# Tuning an antibody against a DUF3617 family protein

The target is a DUF3617 family protein from Gammaproteobacteria: MVLNLKYIKTTIAAVIINVAAACHAGGGPTLDGLQGIYKYTFPNALMDNTQYTSENRFLLMQISPVTAYFETHLEWANGHSCDLSGIADVQQQALTYSTPSIMGKTCSFNINLGKDRLTFSDDNGACRLISCGARGLLDGIEFEYNSRNEISPDAIKKTPEFIRALSEYESNSN

The starting binder is an antibody Fv with heavy and light variable domains: VH: EVQLVESGGGLVQPGGSLRLSCAASGYTFSDYTIHWVRQAPGKGLEWIGGIFPEFDVTIFSPKFKGRFTISADTSKNTAYLQMNSLRAEDTAVYYCARRERGKGFDYWGQGTLVTVSS VL: DIQMTQSPSSLSASVGDRVTITCRASSSVSSNKLHWYQQKPGKAPKLLIYSASSLQSGVPSRFSGSRSGTDFTLTISSLQPEDFATYYCQQDYYPYTFGQGTKVEIK

Predicted complex (target, then binder):
Amino acid sequence: MVLNLKYIKTTIAAVIINVAAACHAGGGPTLDGLQGIYKYTFPNALMDNTQYTSENRFLLMQISPVTAYFETHLEWANGHSCDLSGIADVQQQALTYSTPSIMGKTCSFNINLGKDRLTFSDDNGACRLISCGARGLLDGIEFEYNSRNEISPDAIKKTPEFIRALSEYESNSN
Amino acid sequence: EVQLVESGGGLVQPGGSLRLSCAASGYTFSDYTIHWVRQAPGKGLEWIGGIFPEFDVTIFSPKFKGRFTISADTSKNTAYLQMNSLRAEDTAVYYCARRERGKGFDYWGQGTLVTVSS
Amino acid sequence: DIQMTQSPSSLSASVGDRVTITCRASSSVSSNKLHWYQQKPGKAPKLLIYSASSLQSGVPSRFSGSRSGTDFTLTISSLQPEDFATYYCQQDYYPYTFGQGTKVEIK
Repeated sequence: MVLNLKYIKTTIAAVIINVAAACHAGGGPTLDGLQGIYKYTFPNALMDNTQYTSENRFLLMQISPVTAYFETHLEWANGHSCDLSGIADVQQQALTYSTPSIMGKTCSFNINLGKDRLTFSDDNGACRLISCGARGLLDGIEFEYNSRNEISPDAIKKTPEFIRALSEYESNSN
Repeated sequence: EVQLVESGGGLVQPGGSLRLSCAASGYTFSDYTIHWVRQAPGKGLEWIGGIFPEFDVTIFSPKFKGRFTISADTSKNTAYLQMNSLRAEDTAVYYCARRERGKGFDYWGQGTLVTVSS
Repeated sequence: DIQMTQSPSSLSASVGDRVTITCRASSSVSSNKLHWYQQKPGKAPKLLIYSASSLQSGVPSRFSGSRSGTDFTLTISSLQPEDFATYYCQQDYYPYTFGQGTKVEIK
């Protein structure tokens, strides 16, 4: 059983293969084949040992050659969750997102693009401080590319979460 | 020189409709957002919504969702505010304003007056 | 929604006076997402300060902005005749909102 009380890593010792061949012509890496909604379900428990099924979700949608919208929802034991969304900058092997955190820290969130999966980084833990409740982590969470399903971009562009993310992006300097 | 010019204001009866235009010049239209802000006589400023021409996406203040729509025609460098089911409290000067990312509204039009009265 | 409470609603001052105007956010924000505008009667607003403290191009250096916690302050170090106007703050968290305005009048 895989428990979300610790962040879950499907650990397969895989040889890291260069993904640079997937880059688009025209000046930046492409997200072709990576856009969509990623989900996986797993068993979980409350403090009183009541069993239930949880689902982690990650949504990725490119909105320009250099920007992408993301949503993350992670479920942890005893009903705790992490939620983070925003507009990330598209880089060679990653998407990067930065937003203010508490205690004078900056949330520096990376979505690292591997051969067969993407992996989250939460440097210094500052993103969890604004996105998770009393428990939960973003760092090290993974989604396999083969868990991806199609999305409706027009429907997502009408959601409150997307609108909030755009307004944040418009307000932030580069 | 950056310039924004609103047009289409006037007198309209309650329940009527009106379309305002914001003609932009002096910059690359799709590189900046355009927003609509109104000011009732003797009152403060109120944000209505805006359009991201680069993404073809609009955002709205929740107050105006459903009655007002915002659009743009990039071939004409023009943004539009369509107002429907107008009420007396919609009487205001309507401004369009441009925005550079990370800054405030840096260029404004002169405003166009909309009067909703029987 | 973040509400901005602007104070005072009006003030009277003489040329040469130091003037301060405050906007207070209804909730704690962790960034400097606030802008200041000047508006003269019959004219569109003019951007003075963006991101709490950055001076817009072409704006005289007697204008400055600062932040302390949820309080944002616009300061005019030595008031000039052309500075008699109404001043608005605008916060940049969705949905965008303006303060109610501060009218600066001749004493």

Residues are numbered sequentially along each chain, rather than by an antibody scheme. Binder residues are labelled heavy or light. No binding was measured here; every structure and outcome is a computed prediction.

The site centres on a helix near the target's C-terminus, roughly Lys157 to Ser171, with the tail that follows and a nearby strand carrying Ile63 and Ser64. Initially, the heavy CDR-H2 loop covers the target's hydrophobic Phe162, Ile163 and Leu166. Both chains surround target Glu170, while the light chain also meets target Ser167 and Ser171.

## Round 1

Q: Would light Pro95Leu hurt how this binder sticks to the target?

A: Yes, it is predicted to hurt badly. Light Pro95, in CDR-L3, has no steady target contact, and the leucine variant cannot be placed reliably on the target. No direct contact of the proline explains this. Since proline restricts the backbone, replacing it may unsettle the loop in this setting. The starting design stays.

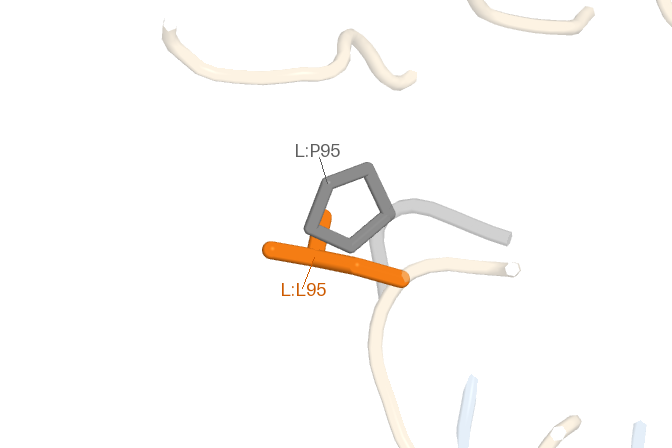
Light Pro95Leu, with no target residue near enough to draw; close-ups show the old side chain in gray, the new in orange and target residues in blue. Each close-up shows one of several predicted models, with close polar atoms joined by dashes; the text follows the consensus of the predictions, so the two can differ.

## Round 2

Q: Thinking about heavy Phe52Asp: is it worth it?

A: Probably not; predicted binding falls steeply. Heavy Phe52, in CDR-H2, rests against target Leu166 and Glu170. With aspartate, no convincing complex forms. The mutation removes a broad nonpolar surface and puts a negative charge near a glutamate, and either could be costly. It is dropped.

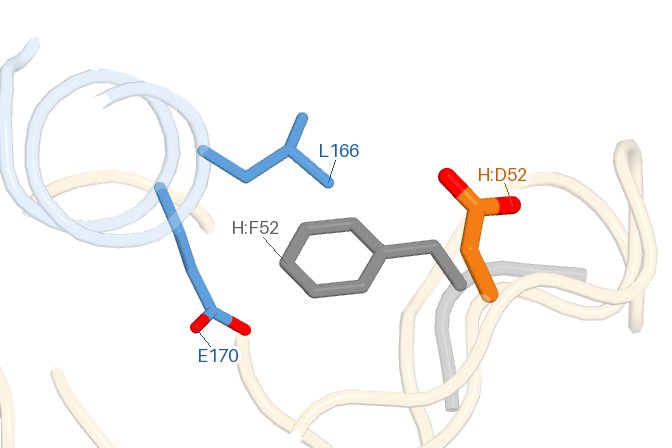
Heavy Phe52Asp, superimposed beside target Leu166 and Glu170.

## Round 3

Q: How would you characterise the impact of heavy Arg101Trp on the bound state?

A: The modelled bound state is greatly destabilised. Heavy Arg101, in CDR-H3, lies against target Tyr169 and Glu170. It hydrogen-bonds to Tyr169 and Asn174, and to the backbone of Tyr169 and Asn172. Tryptophan leaves the binding position uncertain, probably because a rigid ring cannot match arginine's reach and hydrogen-bond donors. Arginine stays.

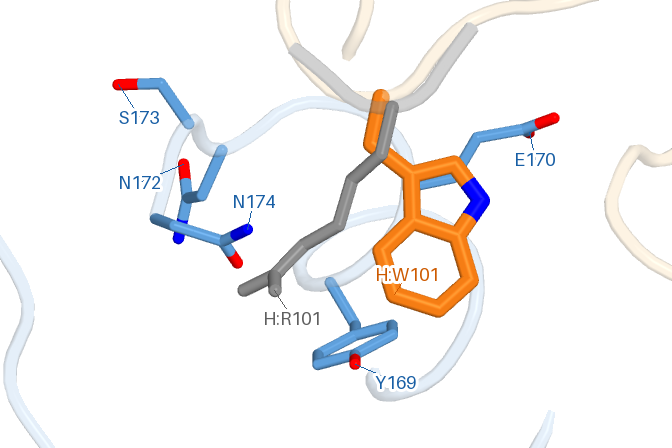
Heavy Arg101Trp, superimposed near target Tyr169, Glu170, Asn172 and Asn174.

## Round 4

Q: Would heavy Phe52Leu + heavy Arg101Thr bind any differently from the best design so far?

A: Yes, it is predicted to bind much more weakly. No dependable arrangement emerges. Leucine is hydrophobic but offers less surface to target Leu166 than phenylalanine, and threonine is probably too short to reproduce arginine's bonds to the target's tail. The damage cannot be divided between the mutations, and neither is kept.

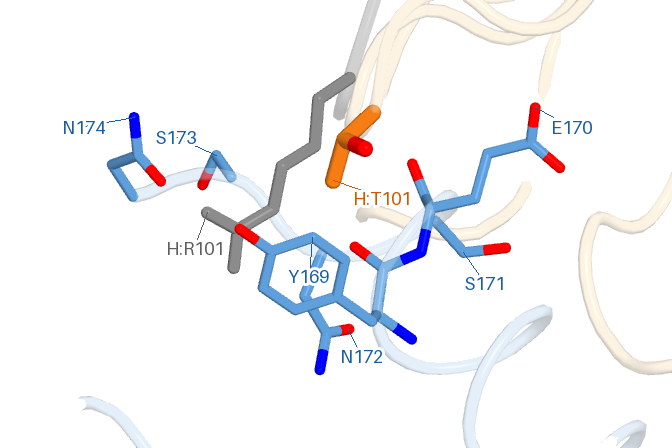
Heavy Arg101Thr, superimposed near target Tyr169 through Asn174.

## Round 5

Q: Would heavy Val57Phe + heavy Gly102Arg disrupt binding?

A: Yes, severely, according to the prediction. Heavy Val57 nestles against target Lys157, Phe162 and Leu166, while heavy Gly102 makes a backbone-to-backbone hydrogen bond with target Glu170. The variant finds no settled position. Both mutations add bulk where the chains already meet, so crowding at either is plausible. Both are discarded.

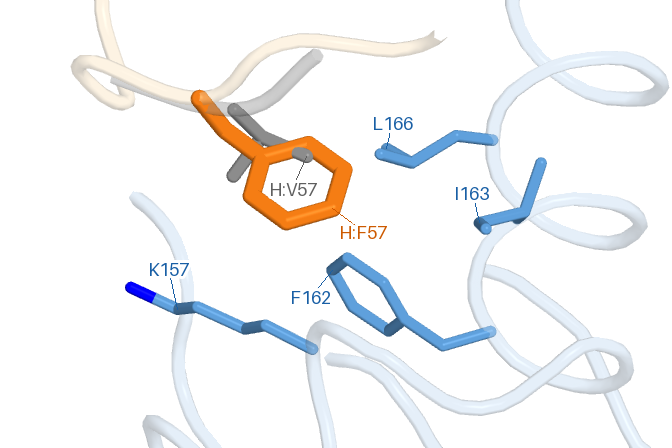
Heavy Val57Phe near target Lys157, Phe162, Ile163 and Leu166.

## Round 6

Q: What is your best estimate: does heavy Val57Trp + light Tyr96Asn strengthen, weaken or preserve binding?

A: It weakens it greatly, by this estimate. Light Tyr96, in CDR-L3, touches target Ser167 and hydrogen-bonds to Glu170. The variant yields no trustworthy complex. Asparagine may fall short of those partners, and tryptophan may overfill the space held by heavy Val57. Either could be responsible, and the starting design remains.

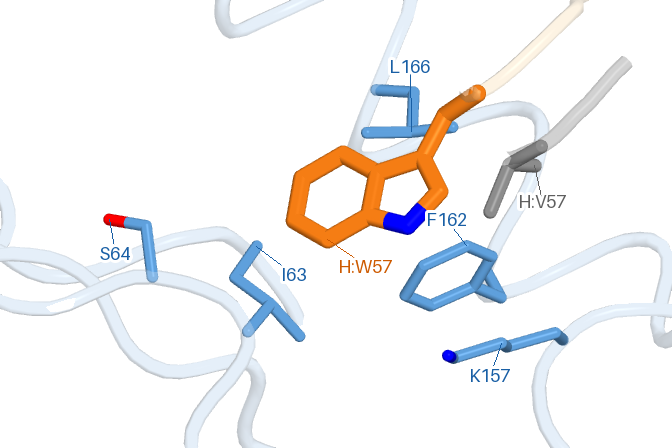
Heavy Val57Trp near target Ile63, Ser64, Lys157, Phe162 and Leu166.

## Round 7

Q: Would light Tyr96His hurt how this binder sticks?

A: Yes, it is predicted to hurt. Histidine only grazes target Ser167 and Glu170, losing tyrosine's hydrogen bond. Light Asp92 also loses its bonds to target Ser171, although heavy Phe55 gains contact with target Ser64. A polar ring seems insufficient without tyrosine's length and hydroxyl, so tyrosine stays.

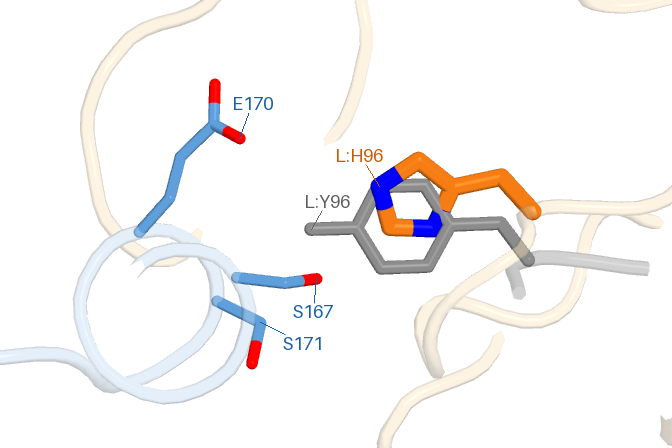
Light Tyr96His beside target Ser167, Glu170 and Ser171.

## Round 8

Q: Is light Ser30Arg worth making?

A: Not for binding; little change is expected. Light Ser30, in CDR-L1, only brushes target Pro100, away from the main helix. Arginine hydrogen-bonds to that residue's backbone and leans on target Ile130, while light Ser31 settles against Pro100. These peripheral contacts may just repay the cost of immobilising a flexible side chain. The mutation is not kept.

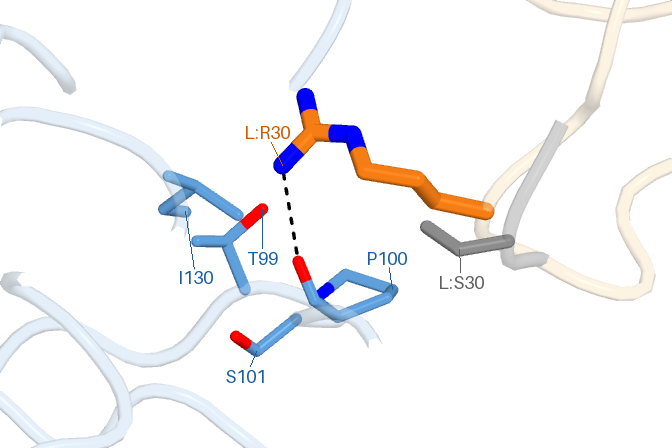
Light Ser30Arg near target Thr99, Pro100, Ser101 and Ile130.

## Round 9

Q: What does light Ser31Gly + light Tyr96Ile do to the bound state?

A: It destabilises it in the model. Glycine gives up a faint touch on target Pro100, and isoleucine loses tyrosine's contacts with target Ser167 and Glu170. Light Asp92 again lets go of target Ser171, though light Lys33 gains a hydrogen bond there. The resemblance to round 7 points toward tyrosine's loss, but glycine may contribute. Neither is carried forward.

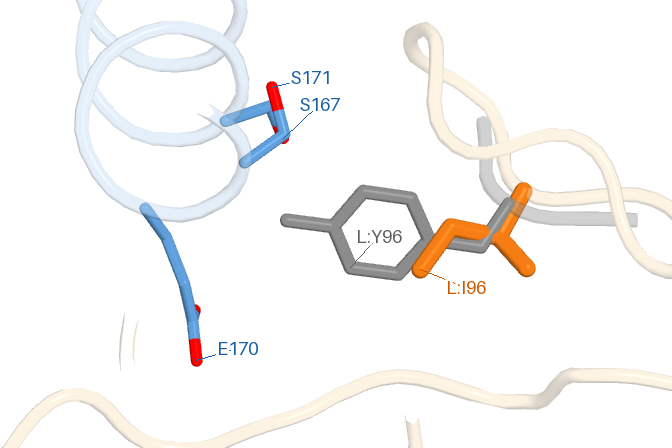
Light Tyr96Ile near target Ser167, Glu170 and Ser171.

## Round 10

Q: Would heavy Phe52Leu + light Ser31Thr bind differently from the best design so far?

A: Yes, far more weakly in the prediction. The variant has no reliable placement. Light Ser31 hardly meets the target, so suspicion falls on losing heavy Phe52's ring against target Leu166 and Glu170. That fits rounds 2 and 4, although leucine is never tested alone. The pair is dropped.

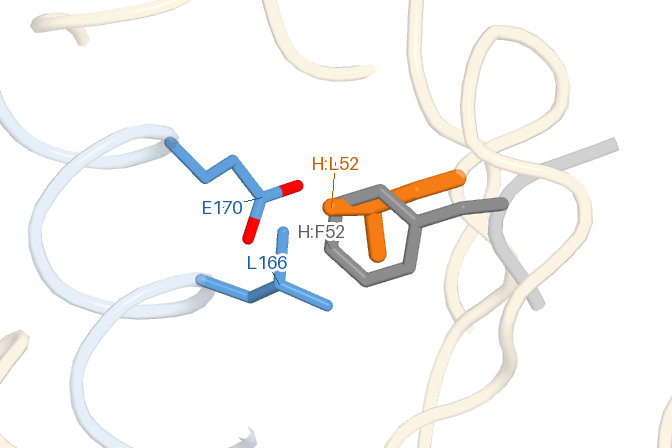
Heavy Phe52Leu beside target Leu166 and Glu170.

## Round 11

Q: Would heavy Phe52Arg + heavy Arg101Tyr disrupt binding?

A: Yes, predicted binding is badly disrupted. Arginine at heavy 52 might seem suited to target Glu170, but it also brings charge beside Leu166. Tyrosine at heavy 101 lacks arginine's array of donors for the target's tail. With no credible complex, their separate effects are unknown. The starting design stays.

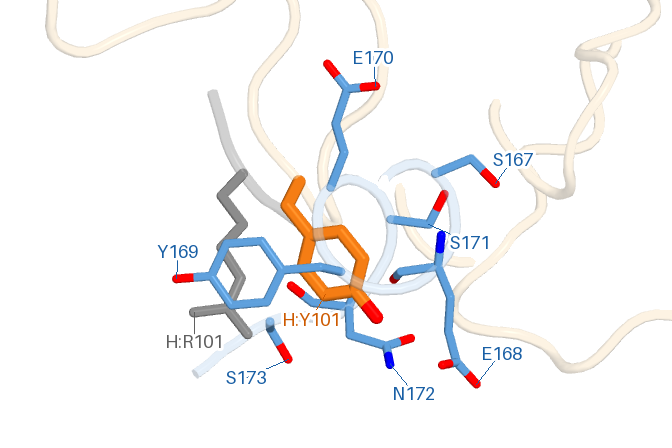
Heavy Arg101Tyr, superimposed near target Ser167 through Ser173.

## Round 12

Q: By your best estimate, does light Lys33His + light Pro95Leu strengthen, weaken or preserve binding?

A: It strengthens it greatly, by this estimate. Light Lys33, in CDR-L1, touches target Ser171 and hydrogen-bonds to Asn172. Histidine instead lies against target Ser167 and Ser171, bonding to the latter. Light Leu95 reaches target Ile163, a hydrophobic contact that proline lacked.

The interface shifts around them. Light Asn32 bonds to target Ser171, light Asp92 gains a backbone hydrogen bond with Ser167, and heavy Phe55 meets Ser64. Heavy Thr33 and heavy His35 lose their bonds to target Glu170.

Light Pro95Leu alone fared very poorly, so its effect may depend on histidine seating the helix differently. Histidine is never tested alone, and the credit belongs to the pair. This becomes the best design so far, and both mutations carry forward.

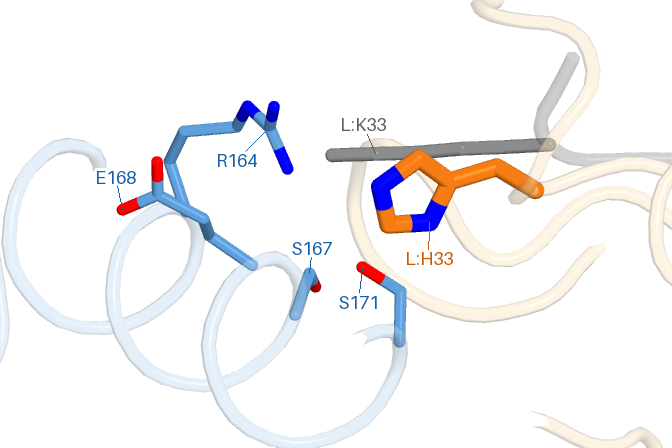
Light Lys33His, superimposed near target Arg164, Ser167, Glu168 and Ser171.

## Round 13

Q: Would heavy Asp56Tyr hurt how this binder sticks?

A: Yes, it is predicted to hurt. Heavy Asp56, in CDR-H2, only skims target Lys157, and tyrosine makes no lasting contact. So small a contact change explains little; aspartate may help through longer-range charge attraction or by shaping its loop. It stays.

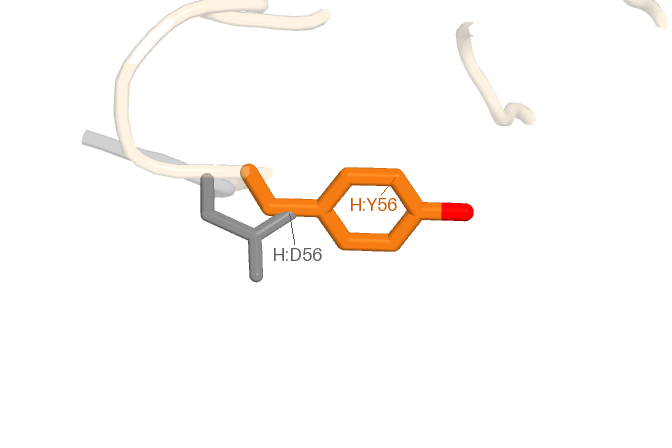
Heavy Asp56Tyr, with no target residue near enough to draw.

## Round 14

Q: And heavy Thr33Ala, is that worth it?

A: Probably, yes. A gain in binding is predicted. Since round 12, heavy Thr33, in CDR-H1, has only grazed target Glu170. Alanine has no steady contact, but heavy Phe55 gains a backbone hydrogen bond with target Lys157. Trimming a polar side chain that has lost its bonding partner may let the neighbouring loop settle. This becomes the best design so far.

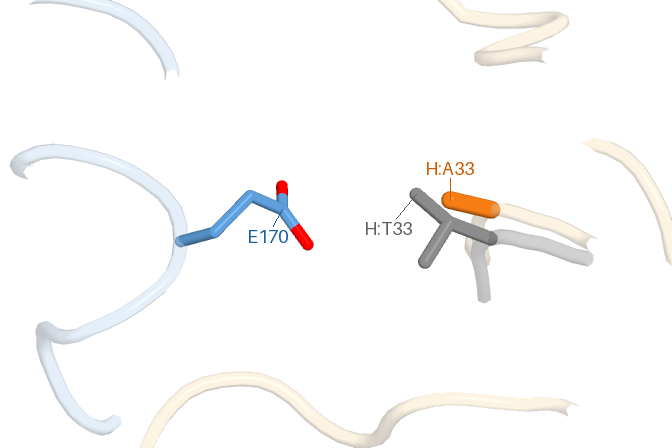
Heavy Thr33Ala near target Glu170.

## Round 15

Q: How does heavy Glu54Lys affect the bound state?

A: Its predicted stability is essentially unaltered. Heavy Glu54, in CDR-H2, lightly touches target Ile63, Ser64 and Tyr169. Lysine hydrogen-bonds to Tyr169, while heavy Arg101 loses its bond to target Asn174. These changes may cancel, and the position seems to tolerate either charge. Glutamate stays.

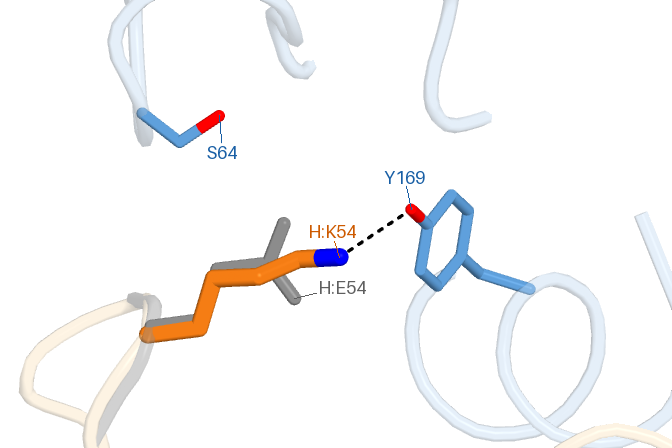
Heavy Glu54Lys near target Ser64 and Tyr169.

## Round 16

Q: Would light Tyr93Trp bind any differently from the best design so far?

A: No, essentially no differently in the prediction. Light Tyr93, in CDR-L3, lies against target Arg164 and hydrogen-bonds to it, while its backbone bonds to Arg164 and Ser167. Tryptophan keeps only the packing and backbone bond with Arg164. Either ring apparently suits that arginine, with tryptophan's larger face perhaps offsetting the lost bonds. Tyrosine stays.

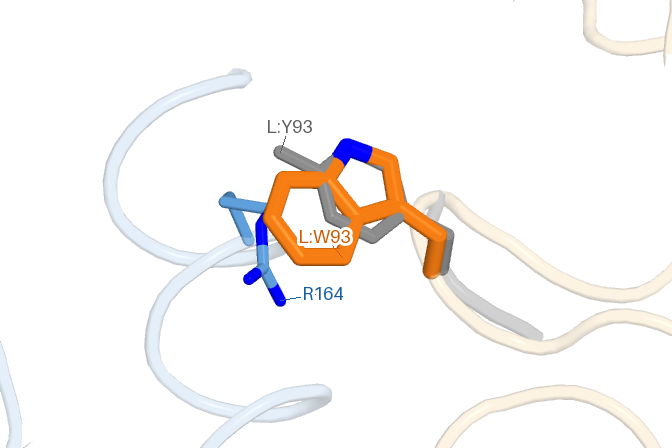
Light Tyr93Trp beside target Arg164.

## The final design

The best design overall comes from round 14 and carries heavy Thr33Ala + light Lys33His + light Pro95Leu. It is predicted to bind far better than the start, with a confidently modelled interface.

Its sequence is: VH: EVQLVESGGGLVQPGGSLRLSCAASGYTFSDYAIHWVRQAPGKGLEWIGGIFPEFDVTIFSPKFKGRFTISADTSKNTAYLQMNSLRAEDTAVYYCARRERGKGFDYWGQGTLVTVSS VL: DIQMTQSPSSLSASVGDRVTITCRASSSVSSNHLHWYQQKPGKAPKLLIYSASSLQSGVPSRFSGSRSGTDFTLTISSLQPEDFATYYCQQDYYLYTFGQGTKVEIK

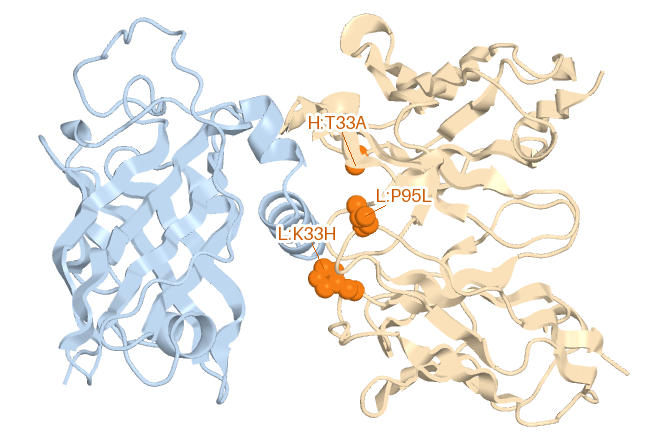
The final complex, with the target in pale blue, the binder in pale orange and side chains that differ from the start as orange spheres.

## What this target wants

The predictions favor hydrophobic cover along the target helix and its neighbouring strand. Heavy Phe52 covers target Leu166 and Glu170, heavy Phe55 spans Ile63, Ser64, Leu166 and Tyr169, and compact heavy Val57 meets Lys157 and Phe162. Light Tyr94 and light Leu95 cover target Ile163, with the leucine favored only alongside light His33.

Where the helix ends, they favor well-placed polar groups. Heavy Arg101 bonds to target Tyr169 and the tail, the backbone of heavy Gly102 meets Glu170, and heavy Arg99 rests against that glutamate. Light Asn32, His33 and Asp92 engage target Ser167 and Ser171. An aromatic ring at light 93 suits target Arg164, and small alanine suits heavy 33 once the light-chain pair is present.

The predictions argue against replacing heavy Phe52, heavy Arg101 or heavy Asp56. The same holds for light Tyr96, though it was tested only in the starting design and is not among the final steady contacts. Extra bulk at heavy 57 or 102 looks risky, on evidence from paired mutations alone. New contacts at the rim, from light 30 or heavy 54, bring no predicted gain.